A histidine at the end of a proline-bearing loop marks this binding site on the target, a retropepsin-like aspartic protease from Enterobacteriaceae. All structures and binding outcomes here are computational predictions, not measurements.

Target: MAENWLISSALGNEMAINLPIYFMNDSGELSTTPQPKAVPVIAVTFAAADKDNHYHMPSPEKHQSVMVLIDTGATACYIDNNFADELELPVTREIQVQGGTSTINSTSRRAIMSLTLDGRLFSQEFHATPLVDNGRHFKAILGMEFLQHCTFTLDYKNNKFELLFNS

Starting minibinder: MKLKKFASDDEGVRYLLKEAAKVAKERGNEEAMKAVERLSAMYERGGDKKAIMYRLYVLIDTLELLAQ

Computed backbone of the complex, before any changes:
Amino acid sequence: MAENWLISSALGNEMAINLPIYFMNDSGELSTTPQPKAVPVIAVTFAAADKDNHYHMPSPEKHQSVMVLIDTGATACYIDNNFADELELPVTREIQVQGGTSTINSTSRRAIMSLTLDGRLFSQEFHATPLVDNGRHFKAILGMEFLQHCTFTLDYKNNKFELLFNS
Amino acid sequence: MKLKKFASDDEGVRYLLKEAAKVAKERGNEEAMKAVERLSAMYERGGDKKAIMYRLYVLIDTLELLAQ
Repeated sequence: MAENWLISSALGNEMAINLPIYFMNDSGELSTTPQPKAVPVIAVTFAAADKDNHYHMPSPEKHQSVMVLIDTGATACYIDNNFADELELPVTREIQVQGGTSTINSTSRRAIMSLTLDGRLFSQEFHATPLVDNGRHFKAILGMEFLQHCTFTLDYKNNKFELLFNS
Repeated sequence: MKLKKFASDDEGVRYLLKEAAKVAKERGNEEAMKAVERLSAMYERGGDKKAIMYRLYVLIDTLELLAQ
């Protein structure tokens, strides 16, 4: 299983970066403040690695910015299977994932994530699963495999919601 | 934003810096404006032009996503 890692940037002396949190309701609508039944999401740009630069740079021909769920209840990270196919994300291995009432055969995929507006890059493995076909408005889920690199504050009492990525 | 063909990487970086600054200013997004300034400084120091162009595309795409 390939490791997940921060890709160095020419500006790369920042110790932590703030990943702005938005709140997404059941209809996919975003707010900057918490809403009833809304879930915390962040904006991430996904791309496959450039074929000529394995794990160093994303492919410029196919990239897409989408909303991604922060989910402390997941161990792995997940990505919508059709979205992964659209981006032509390389397969790392064959897997089985929970698909509603049964397991399904799928793949693990490697993506380069751009985590901030200045494009800090991180290579991460994702389990492909039918998120959108199952009614989700986000295209990926960041589980504990990614969140272990973060300080995540979800404090409704003090209105403090922060995701700080530590390299 | 869709990829554009440029005659050179220098042309591409300069074009995208201008477009990103325009969009960031139109949206009043302070973090985006600071990001454009950092990428401009990286370009002036001779940074990796293709990496800078990609990060500018990411910046513009993210601002468009958030405006939806």

Each mutant is built from and compared with the reference, the best design so far. Mutations always name binder residues.

## Mutant 1

Would L3->P/K34->A/L39->F/L66->I make a stronger or weaker candidate?

Result: Stronger, the prediction suggests, and it becomes the reference. In helix 2, F39 gains contact with target D118, while position 34 still has no steady partner. Loop residue P3 keeps target P60 and E61, and I66 in helix 3 keeps target Y22. The added packing may help, but no mutation can be credited alone.

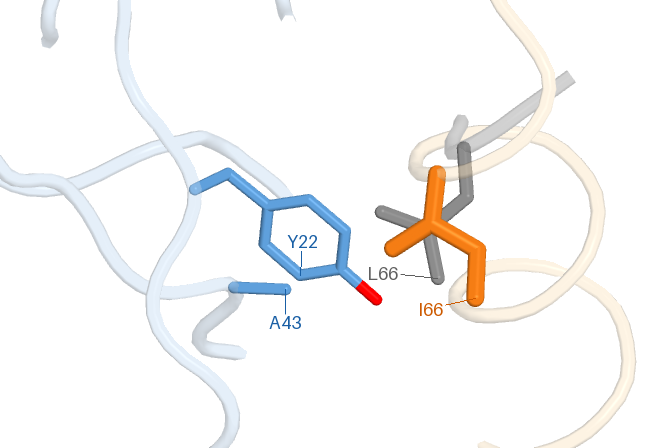
L66->I near target Y22 and A43, with the old side chain gray, the new one orange and target residues blue. In every panel, a dashed line is a polar contact in that particular model; the discussion ignores those that don't recur across predictions.

## Mutant 2

How does R55->Q compare with the reference?

Result: It probably outperforms it by far, and is carried forward. In helix 3, arginine only rests against target G119, whereas glutamine also hydrogen-bonds to that residue's backbone. Glycine leaves its backbone accessible, and this bond plausibly explains the gain.

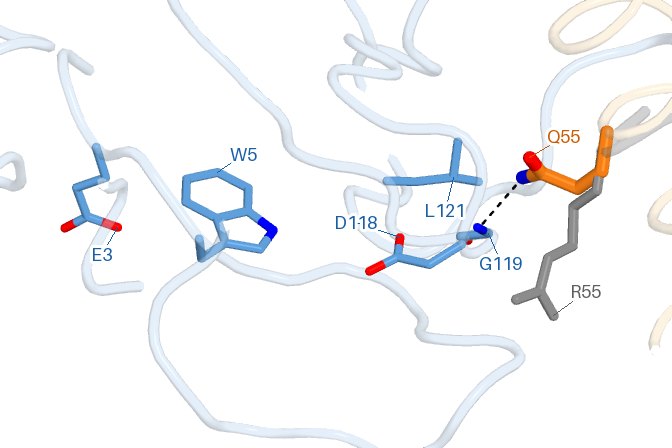
R55->Q near target D118, G119 and L121.

## Mutant 3

Might F39->I/A51->S/V58->A/D61->E bind more poorly?

Result: Yes, much poorer binding is expected. In helix 3, the smaller A58 keeps target T45 but loses S114. E61 retains the hydrogen bond to target H63 and adds bonding to S65, yet the pose shifts and binder Q55 loses its backbone bond. The new polar contacts apparently cannot offset the disturbed fit.

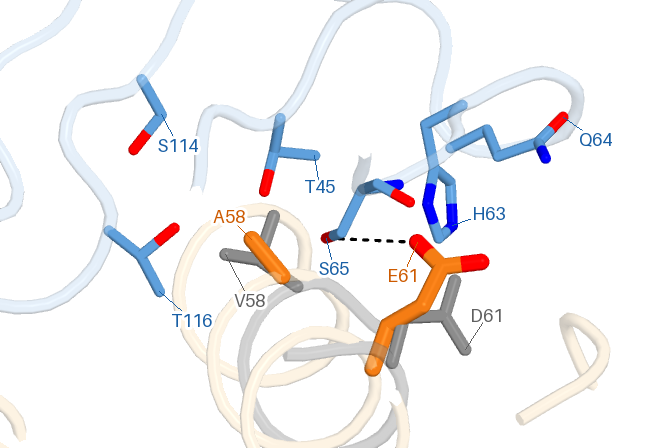
D61->E/V58->A near target T45, H63, S65 and S114.

## Mutant 4

What is the expected effect of A32->W/Y54->W/Y57->L/L65->G?

Result: It should greatly diminish binding, and no reliable pose emerges. In the reference, helix 3 residues Y54 and Y57 lie against target P60 and H63, while L65 covers target A43 and S65 through M67. Tryptophan may crowd the site, and glycine removes a side chain and favors helix fraying, but their effects cannot be separated.

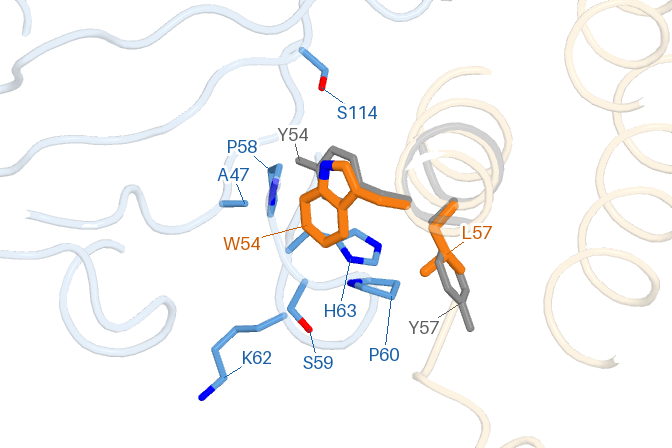
Y54->W/Y57->L near target P58, P60 and H63, laid onto the earlier pose.

## Mutant 5

Is it true that R38->E/Q55->E/L65->M/Q68->E would impair recognition?

Result: True; the prediction is far worse, with no dependable pose. In the reference, R38 in helix 2 meets target L11, and Q55 bonds to target G119. Glutamate cannot donate that hydrogen bond, and the added negative charge may be repelled by nearby target D118.

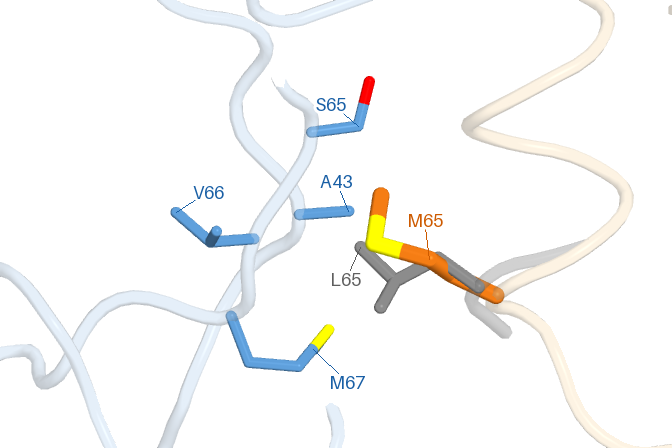
L65->M near target A43, S65, V66 and M67, laid onto the earlier pose.

## Mutant 6

What is the expected affinity change for M33->I/Q55->R/D61->N?

Result: An increase, making this the reference. The restored arginine now bonds to the target G119 backbone and reaches M57, suggesting that the bond matters more than which side chain supplies it. N61 gives up the hydrogen bond to target H63, and I33 has no steady contact. Binder Y54 gains a bond to target S114. No mutation's contribution is isolated.

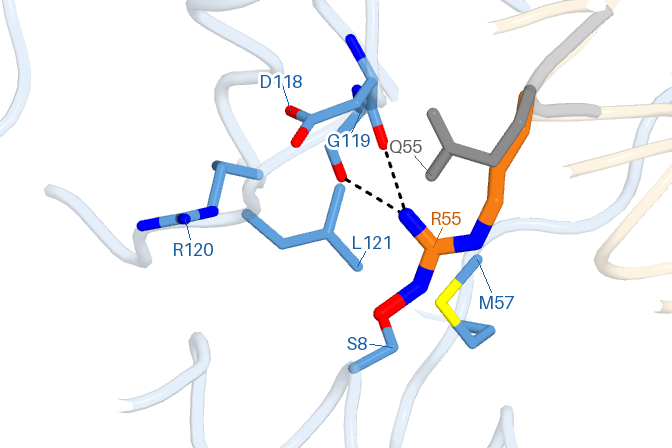
Q55->R near target M57, D118 and G119.

## Mutant 7

Would L59->I make a stronger or weaker candidate?

Result: Stronger, by prediction, so it is kept. Leucine at this helix 3 position only grazes target L117, while isoleucine sits firmly against it. Branching nearer the backbone seems to suit this hydrophobic contact. Binder Y54 also picks up target T45.

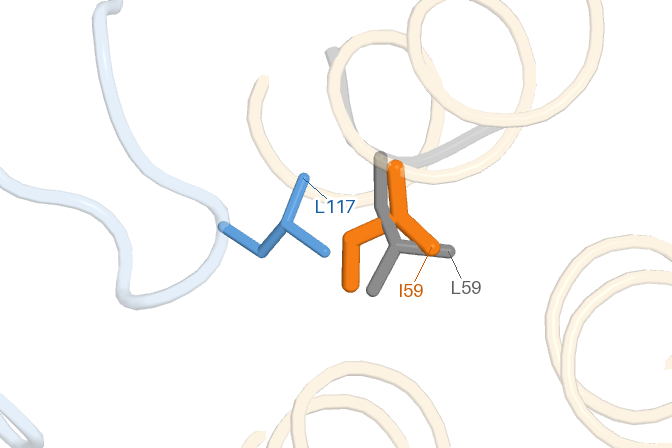
L59->I beside target L117.

## Mutant 8

How does E31->H/M53->V/Y57->L compare with the reference?

Result: It probably falls far short. In helix 3, V53 and L57 both lose target P60, although L57 retains H63. In helix 2, H31 only skims target L117, which glutamate contacted well. The shorter side chains may leave the target's proline uncovered, though the blame cannot be divided.

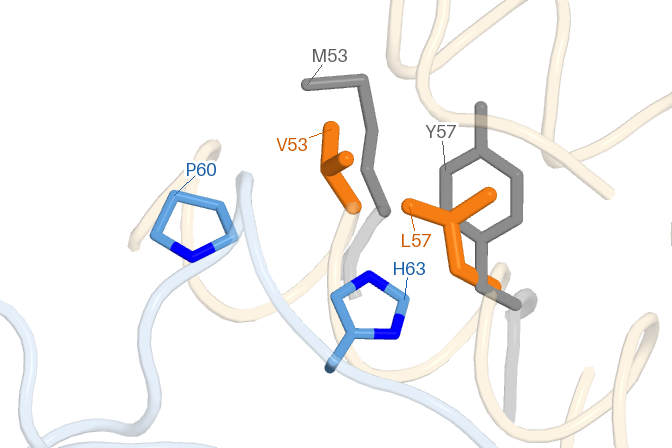
Y57->L/M53->V near target P60 and H63.

## Mutant 9

Might R38->F bind more poorly?

Result: Yes, far poorer binding is expected. The side chain trades target L11 for M15, while binder E31, A51 and Y54 lose contact with target L117, M57 and T45, respectively. The rigid ring may find its new partner at the expense of the wider fit.

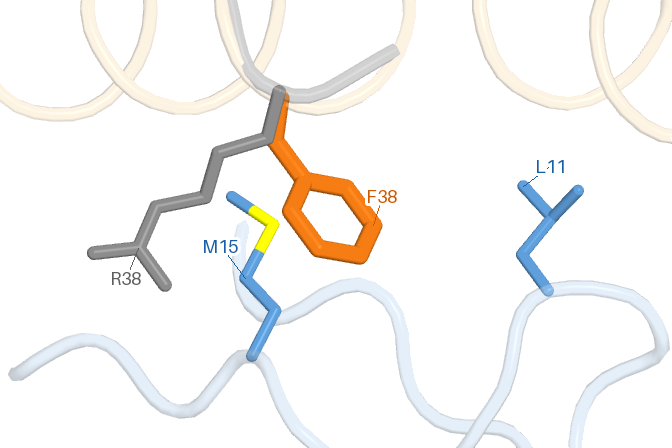
R38->F near target L11 and M15, with the old binder laid onto the new pose.

## Mutant 10

What is the expected effect of L63->I?

Result: Essentially none, and the reference stays. This helix 3 leucine only brushes target L117, and isoleucine makes no steady contact, so little seems to be at stake.

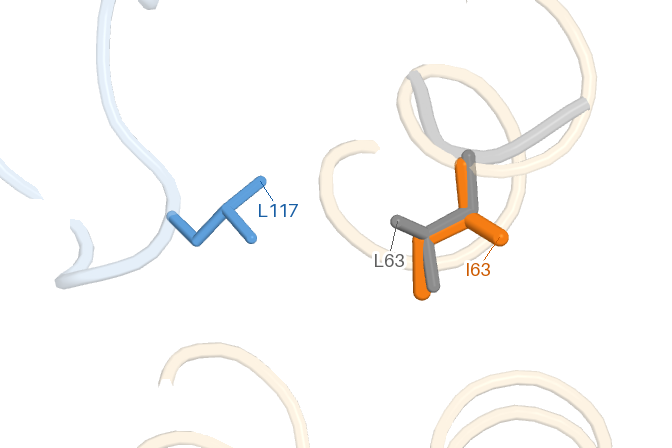
L63->I near target L117.

## Mutant 11

Is it true that M42->F would impair recognition?

Result: Not true; predicted recognition stays steady, and the reference is unchanged. This helix 2 position exchanges target A10 for L6, while binder A51 and Y54 lose target M57. One hydrophobic contact may substitute for another.

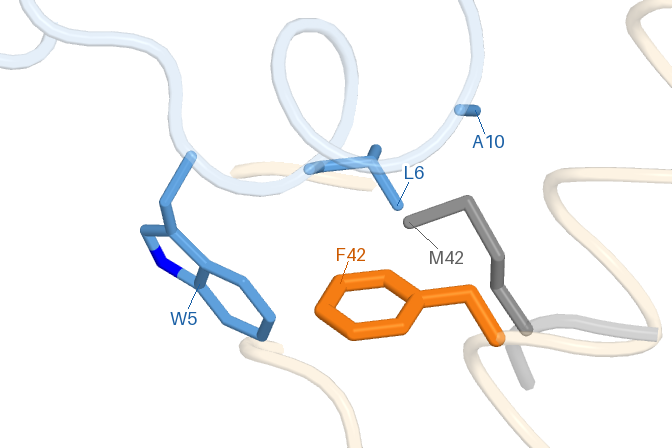
M42->F near target W5, L6 and A10.

## Mutant 12

What is the expected affinity change for E31->W/A35->T/F39->L/Y54->E?

Result: A large decrease. Y54 spans target T45, A47, M57, P58, P60 and H63 and bonds to S114, whereas glutamate only grazes M57 and P58. The pose shifts, with W31 reaching target N18 and P20, and T35 and L39 meeting target M15. Losing the aromatic ring is a likely, but unisolated, cause.

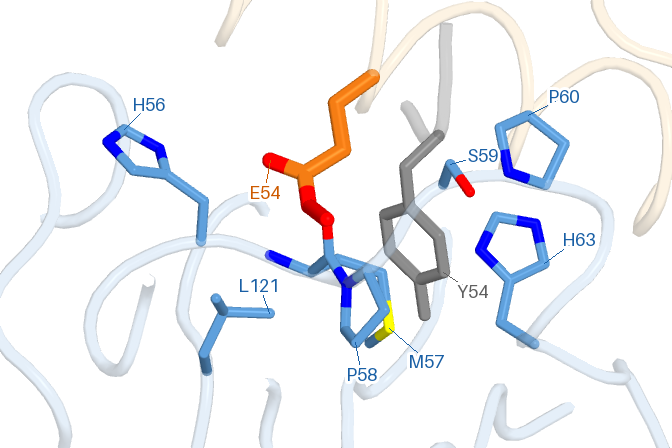
Y54->E near target M57, P58, P60 and H63.

## Mutant 13

Would A32->Q/M42->I/V58->T/I59->L make a stronger or weaker candidate?

Result: Much weaker, the prediction suggests, with no trustworthy pose. T58 puts a hydroxyl where valine presents a methyl to target T45 and S114, and L59 reverses the favorable change beside target L117. Both could contribute, as could the helix 2 mutations.

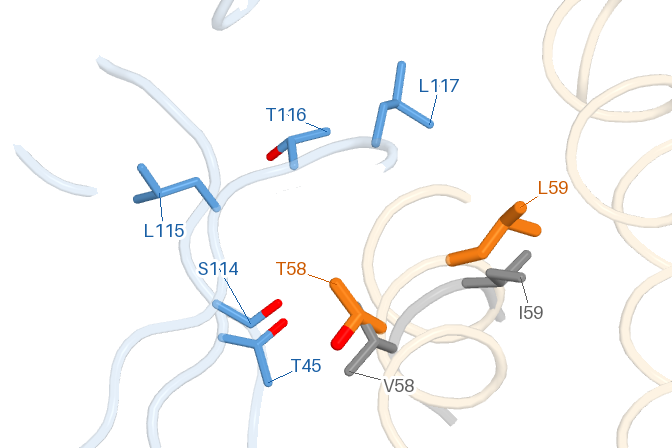
V58->T/I59->L near target T45, S114 and L117.

## Mutant 14

How does F39->M/M53->L/Y54->M/V58->I compare with the reference?

Result: It probably underperforms by a wide margin. In a shifted pose, M54 contacts only target S59 and P60, L53 loses target P60, and I58 trades target S114 for M57. M39 meets target L11. Hydrophobicity alone may not replace tyrosine's flat ring and hydroxyl, though the other mutations cloud that inference.

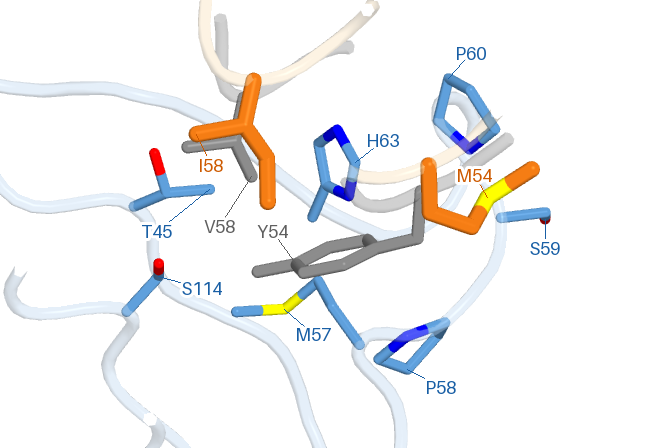
Y54->M/V58->I near target T45, M57, P60 and S114.

## Mutant 15

Might F39->Y/K50->S/V58->P/T62->P bind more poorly?

Result: Yes, much poorer binding is expected, and the pose is unresolved. In the reference, K50, V58 and T62 meet target P60, T45 and L117, respectively. Prolines lack the backbone NH a helix needs, so they probably disrupt helix 3.

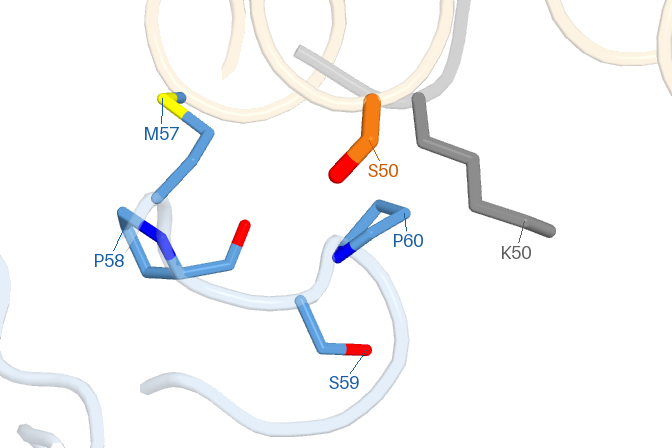
K50->S near target M57 through P60, laid onto the earlier pose.

## Mutant 16

What is the expected effect of R38->N?

Result: No appreciable change, so the reference stands. Asparagine drops the contact with target L11, which therefore seems dispensable. This suggests that R38->F suffers from the added ring more than from losing arginine.

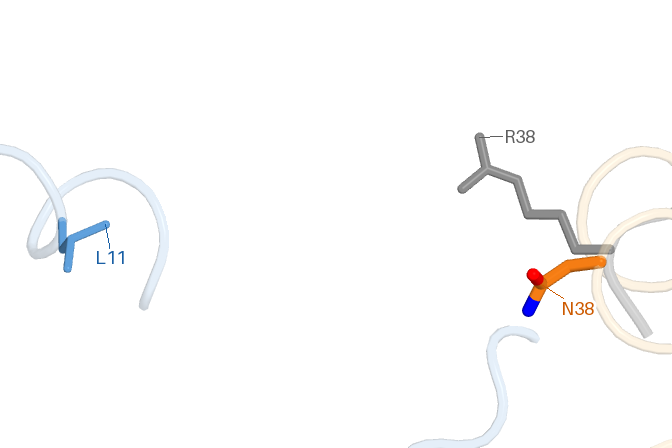
R38->N near target L11.

## Mutant 17

Is it true that I59->Y would impair recognition?

Result: True; predicted recognition is greatly impaired. Tyrosine still contacts target L117, but the pose shifts, and binder E31 and K50 lose target L117 and P60, respectively. The ring is probably too bulky for this spot.

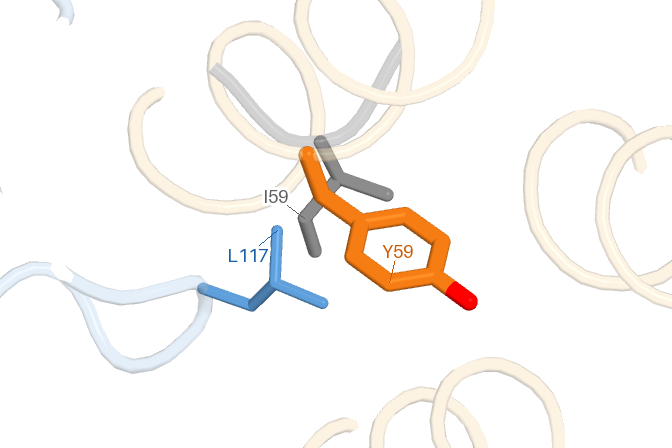
I59->Y beside target L117.

## What the target wants

The best design is mutant 7, predicted to be far better than the start, with a confidently modelled interface. It carries L3->P/M33->I/K34->A/L39->F/L59->I/D61->N/L66->I, with arginine restored at 55.

Final minibinder: MKPKKFASDDEGVRYLLKEAAKVAKERGNEEAIAAVERFSAMYERGGDKKAIMYRLYVIINTLELIAQ

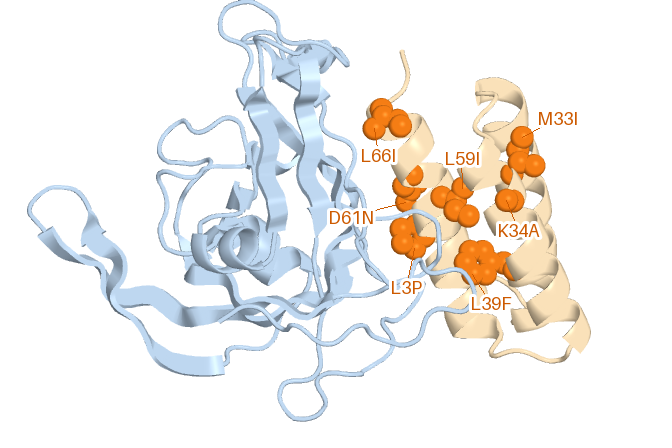
The final complex, with the target pale blue, the binder pale orange and side chains that differ from the start as orange spheres.

The predictions favor an intact helix 3 carrying the interface. Single mutations give the clearest guidance: position 55 benefits from a donor that reaches the target G119 backbone, and position 59 favors isoleucine over leucine or tyrosine against target L117.

Less directly, combined mutations support keeping binder Y54 across the target's loop and strands, M53 and Y57 over target P60, and a compact, nonpolar V58 against target T45 and S114. Binder L65 and I66 extend the hydrophobic contact to target M67 and Y22.

Asparagine at binder position 38, phenylalanine at 42 and isoleucine at 63 are each tolerated. The predictions disfavor phenylalanine at 38 and tyrosine at 59 and, more tentatively, proline or glycine within helix 3 and added negative charge near target D118.